The binder, a nanobody, covers a patch of helices and neighbouring strands on a stress responsive A/B barrel domain protein from Rosistilla. This surface mixes aliphatic and aromatic side chains with a few acidic ones.

Target: MTQLPIEHTVTFQLSHPADSAAESDFLAAAAELASIPNVHNFQIRRQTSPKNSHRFGISMWFETAEHFAAYCDHPAHVEFVQERWLKEVADFQESDFEPLD

Starting nanobody: EVQLVESGGGLVQPGGSLRLSCAASGFTIHINSIIGWVRRAPGKGEELVARIDFYDGETSYADSVKGRFTISADISKNTAYLQMNSLRVEDTAVYYCAKGYVFGPGPSGDFLYWGQGTLVTVSS

All structures and effects described here come from computational prediction, and none is measured. Residues are numbered sequentially along each chain, without an antibody scheme. Every swap is in the binder, and each variant is compared with the parent sequence, the best design at that point.

I31D+N32D+Y55F+L112V alters all three binding loops. I31 rests on target V81 and Q82, N32 hydrogen-bonds to the target's C72 backbone, Y55 covers target V81, W85, L86 and F92, and L112 touches target M1. Predicted affinity falls. No reliable pose emerges, though two new carboxylates plausibly suit this largely nonpolar area poorly.

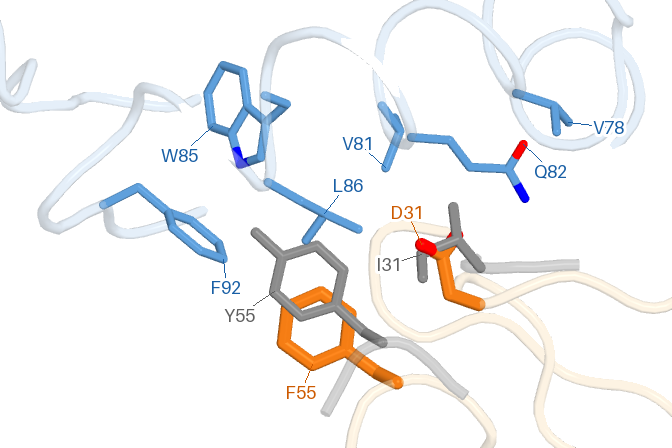
Y55F and I31D near target V81, Q82 and W85, with old side chains gray, new ones orange and target residues blue. Dashes in these pictures mark polar contacts in a single prediction; only those that persist from model to model count as bonds in the text.

In H30W+F103Y+G104P+Y113K, the outgoing H30 hydrogen-bonds to target D73 and touches V78. F103 lies against target V81, W85, F92 and E94, the G104 backbone bonds to E94, and Y113 meets target M1. In a word, the prediction is worse, and by a wide margin. The complex is too uncertain to interpret, although proline cannot donate a backbone hydrogen bond as glycine can.

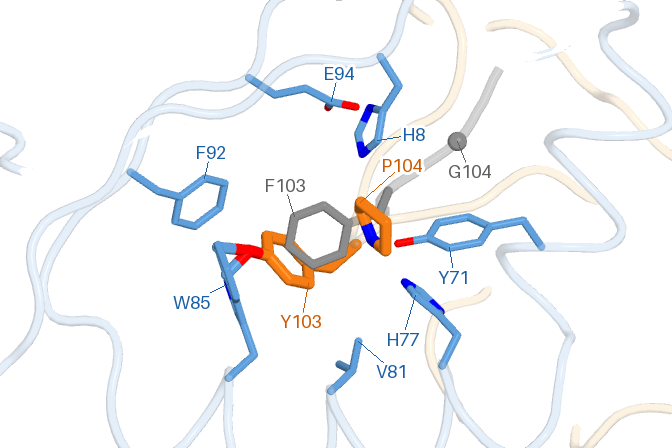
F103Y and G104P near target W85, F92 and E94.

H30N+N32V replaces the CDR1 residues that hydrogen-bond to target D73 and the C72 backbone. The pair renders the binder more potent in the prediction and is carried forward. N30 touches target V78 and V32 meets target V81, while both bonds and L112's contact with target M1 disappear. Nonpolar packing may be worth more here than those bonds.

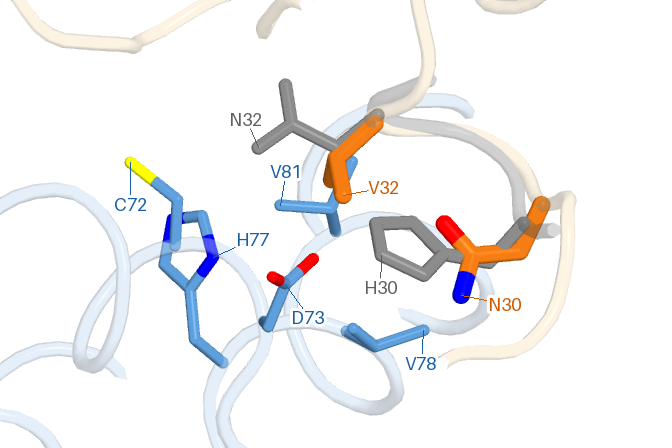
N32V and H30N near target C72, D73, V78 and V81.

V32Y+K99P+F103H+G104I changes V32, on target V81, and K99, which forms a salt bridge with target D73. It also replaces F103, on the patch around target W85 and F92, and G104, which only grazes the surface. Predicted affinity falls steeply, and the binder cannot be placed with confidence. Losing the salt bridge or distorting CDR3 with proline could contribute.

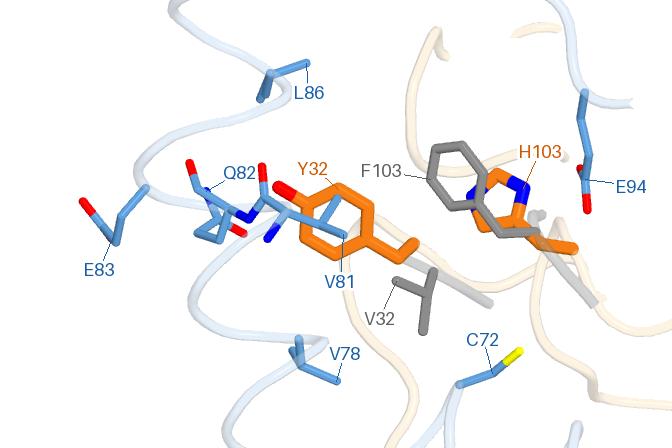
F103H and V32Y, laid onto the parent's pose, near target V78, V81 and E94.

I31V+L112M exchanges I31, against target V81 and Q82, and L112, now only brushing target A65 and A69. The computed verdict is better, and both swaps join the parent sequence. V31 keeps its partners and adds target L86, M112 settles on target A65, E66 and A69, and binder Y55 gains a hydrogen bond to target W85. Methionine's longer, flexible chain may reach the helix more easily, though neither swap is tested alone.

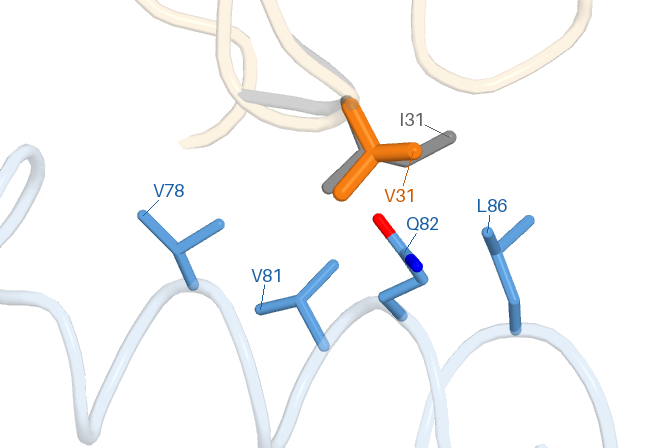
I31V near target V81, Q82 and L86.

Y101H+F103L replaces two CDR3 aromatics. Y101 lies on target A69, C72 and D73 and hydrogen-bonds to D73, while F103 spans target V81, W85, F92 and E94. The swaps render the binder less potent in the model. H101 keeps the bond but packs against only A69 and C72. L103 retains W85 and F92 and bonds to E94 through its backbone, but loses V81. The smaller side chains probably fill the interface less well.

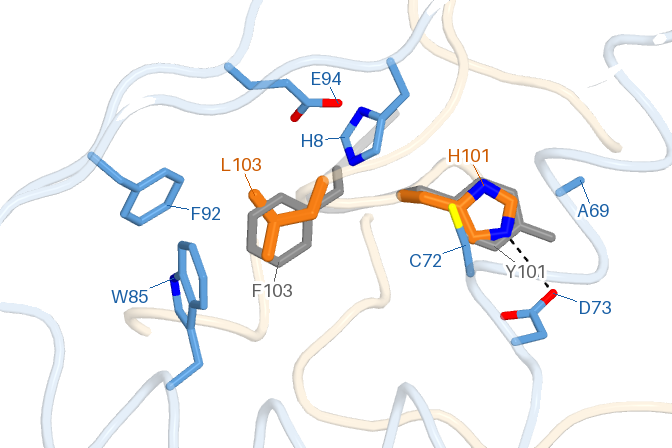
F103L and Y101H near target D73, W85, F92 and E94.

Y101S+M112A swaps the tyrosine bonded to target D73 and the methionine lying on target A65, E66 and A69. Predicted affinity falls sharply. S101 reaches only target C72, and A112 has no stable partner. Binder F103 picks up target H77, which apparently cannot offset the lost packing and hydrogen bond.

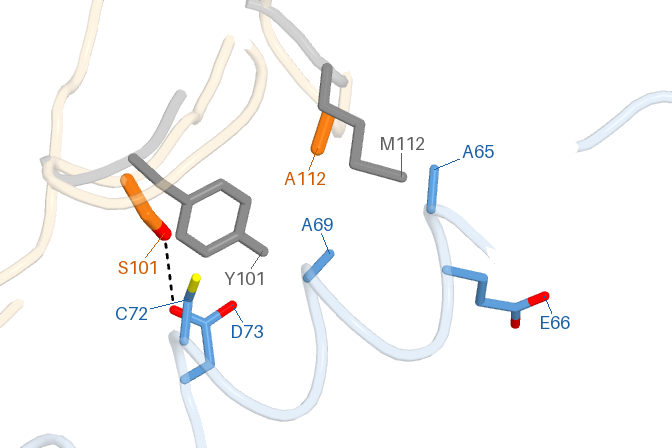
Y101S and M112A near target A65, A69, C72 and D73.

N30Y+Y101I+G106F+P107R changes N30, on target V78, Y101, on target A69, C72 and D73, and two loop residues without lasting contacts. The prediction can be summed up as far worse. Y30 meets target Q82, F106 meets target A65 and F68, and I101 keeps A69 and C72 but cannot bond to D73. Among other shifts, binder V31, V32 and F103 lose nonpolar contacts. The added bulk seems a poor substitute for the original fit.

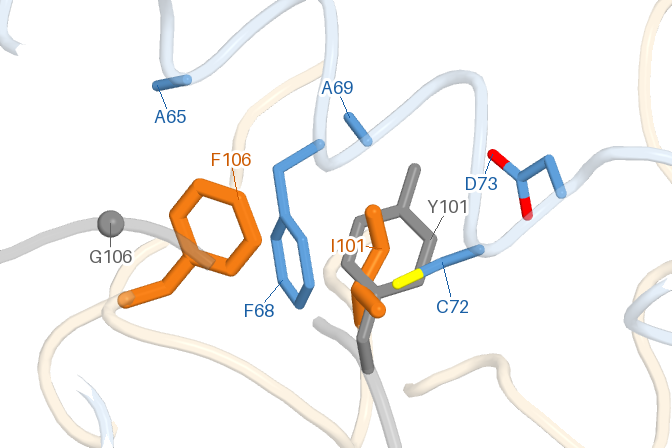
Y101I and G106F near target A65, F68, A69 and D73.

V32N+Y101S+P107G+M112L replaces V32, on target V78 and V81, Y101, bonded to target D73, the unengaged P107, and M112, on target A65, E66 and A69. The binder is predicted to become much less potent. N32 recovers its bond to the target's C72 backbone, but S101 only skims C72 and L112 holds just A65. Thinner packing and the missing D73 bond are likely causes.

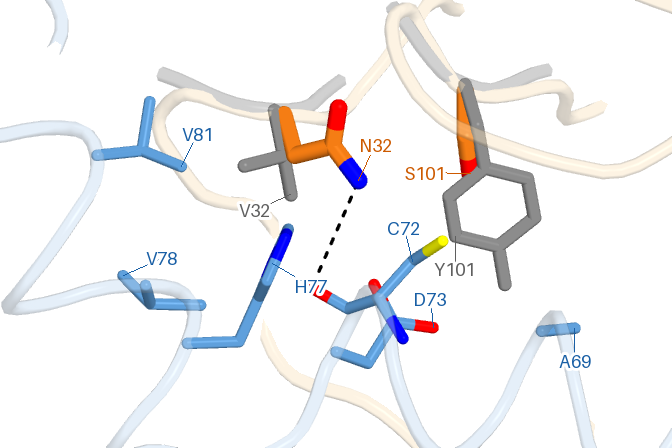
V32N and Y101S near target C72, D73, V78 and V81.

In Y101Q+G106L, the outgoing tyrosine contacts target A69, C72 and D73, while the glycine has no regular partner. Modelled affinity drops steeply. Q101 retains A69 and C72 without bonding to D73, L106 stays free, and binder V32, F103 and P105 each lose some packing. A flexible polar chain apparently cannot stand in for the ring, although L106 could also disturb the loop.

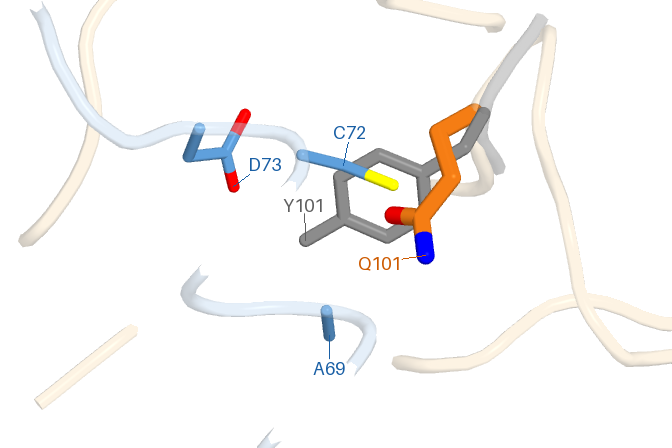
Y101Q near target A69, C72 and D73.

D53N+Y101S+G106Y+M112D alters two residues with no consistent contact, D53 and G106, along with Y101 and M112, which cover the target helix from A65 to D73. The computed verdict is far worse. S101 touches only target C72, Y106 and D112 merely graze the helix, and binder G104 loses its bond to target E94. An aspartate near target E66 may add repulsion to the lost packing.

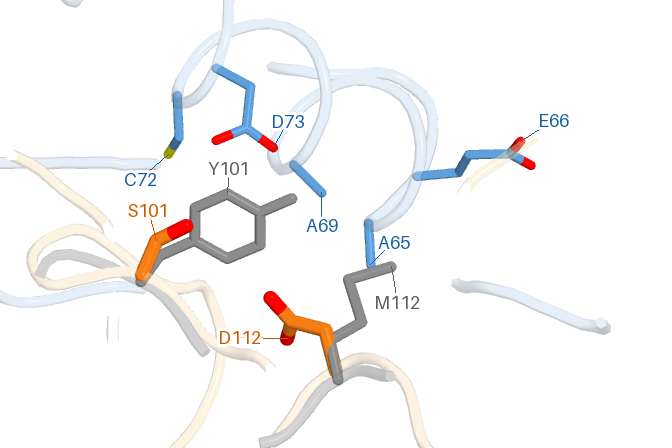
Y101S and M112D near target E66, A69, C72 and D73.

Y55I+F103H changes the two rings that share target V81, W85 and F92. Y55 also touches target L86 and bonds to W85, and F103 reaches target E94. The pair lowers the binder's expected potency. I55 keeps only L86, while H103 lies on F92 and E94 and hydrogen-bonds to E94. Neither covers V81 or W85, a loss the new bond seems unable to repay.

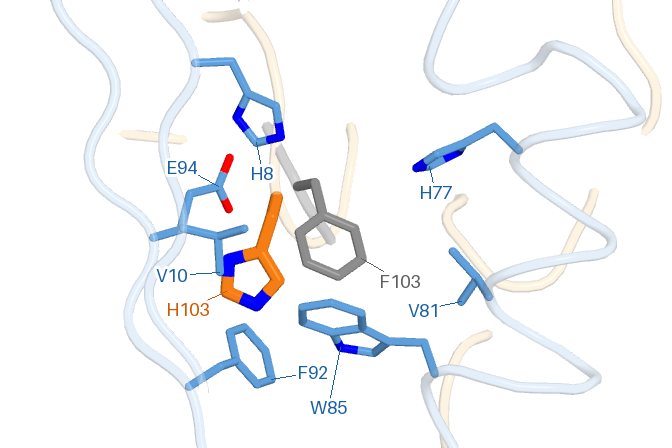
F103H near target V81, W85, F92 and E94.

Y55W+G106R+P107G+D110G replaces Y55, on target V81, W85, L86 and F92, and three CDR3 residues that make no persistent contact. Predicted affinity rises, and all four swaps enter the parent sequence. W55 covers V81, L86 and F92 but gives up W85, and the new CDR3 residues remain unengaged. Binder F27 now touches target D73, N30 hydrogen-bonds to it, V32 moves from target V78 and V81 to C72, and F103 leaves V81. The gain could come from the larger ring, altered loop flexibility or a more positive charge facing an acidic target.

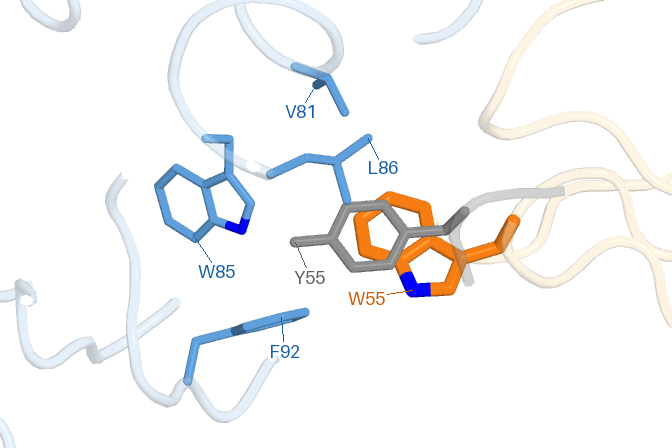
Y55W near target V81, W85, L86 and F92.

Y101P+Y113H swaps two tyrosines that touch target A69, with Y101 also contacting target C72 and bonding to D73. In short, the prediction is far worse. No dependable binding geometry is found, so contacts cannot explain the result. Proline removes the ring and hydroxyl and may also bend CDR3.

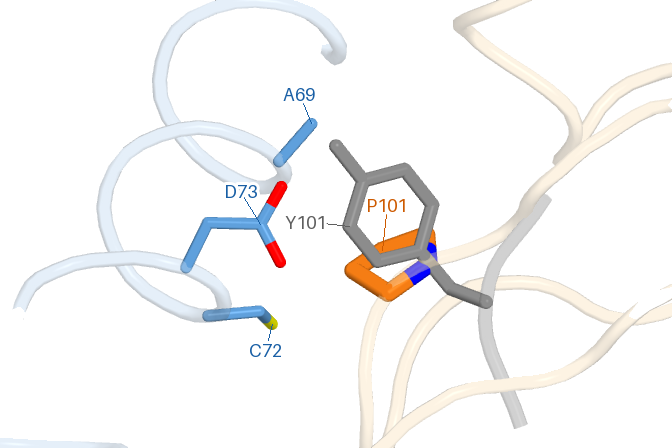
Y101P near target A69, C72 and D73.

W55Y+Y101S+R106Y+M112D changes W55, on target V81, L86 and F92, Y101, bonded to target D73, the free R106, and M112, on target A65 and E66. The modelled binder is rendered far less potent. Y55 regains its bond to target W85, but S101 reaches only target C72, D112 reaches only target A69, and binder F27 and N30 leave D73. The looser hold on that aspartate probably contributes.

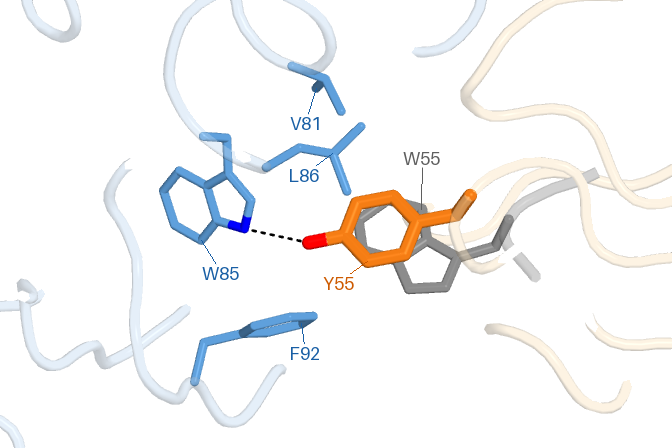
W55Y near target V81, W85, L86 and F92.

W55F+Y101K replaces the tryptophan on target V81, L86 and F92 and the tyrosine on target A69, C72 and D73. Predicted affinity falls greatly. F55 keeps the nonpolar contacts and adds target W85, but K101 forms a salt bridge with target E94 and the pose shifts. Binder F27 and N30 also lose D73, suggesting that the new ion pair comes at the expense of a better arrangement.

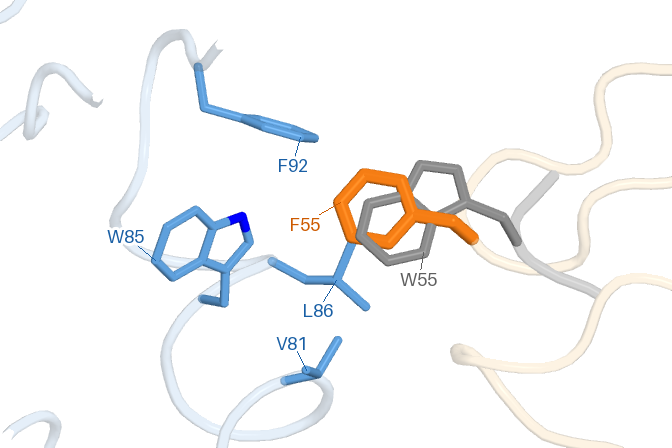
W55F near target V81, W85, L86 and F92.

The best design overall carries H30N+I31V+N32V+Y55W+G106R+P107G+D110G+L112M. It is predicted to bind far better than the starting nanobody, and its interface is modelled with confidence.

Final nanobody: EVQLVESGGGLVQPGGSLRLSCAASGFTINVVSIIGWVRRAPGKGEELVARIDFWDGETSYADSVKGRFTISADISKNTAYLQMNSLRVEDTAVYYCAKGYVFGPRGSGGFMYWGQGTLVTVSS

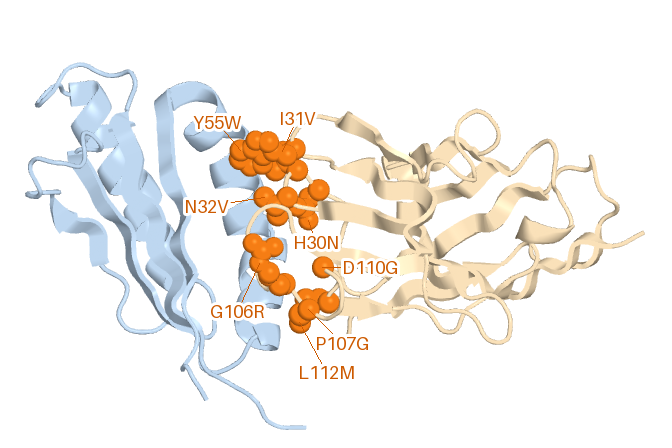
The whole final complex, with the target pale blue, the binder pale orange and side chains that differ from the start as orange spheres.

The predictions favor a binder that surrounds target D73 with polar partners and covers the nonpolar surface on either side. Binder K99 supplies a salt bridge, N30 a hydrogen bond, and Y101 both a hydrogen bond and a ring over target A69 and C72. Every variant lacking Y101 fares worse, though always alongside other swaps, and only the histidine variant, which keeps a ring and the bond, avoids a large loss.

Elsewhere, the favored design has large aromatics at binder positions 55 and 103 around target F92, small nonpolar residues at 31 and 32, and P105 and M112 along the helix near target A65. Positions 106, 107 and 110 can accept change without contacting the target. The predictions argue against proline at 99, 101 or 104, short or acidic residues at 112, acidic residues at 31 and 32, and trading aromatic packing for a new bond to target E94, although each of these cautions rests on combined swaps.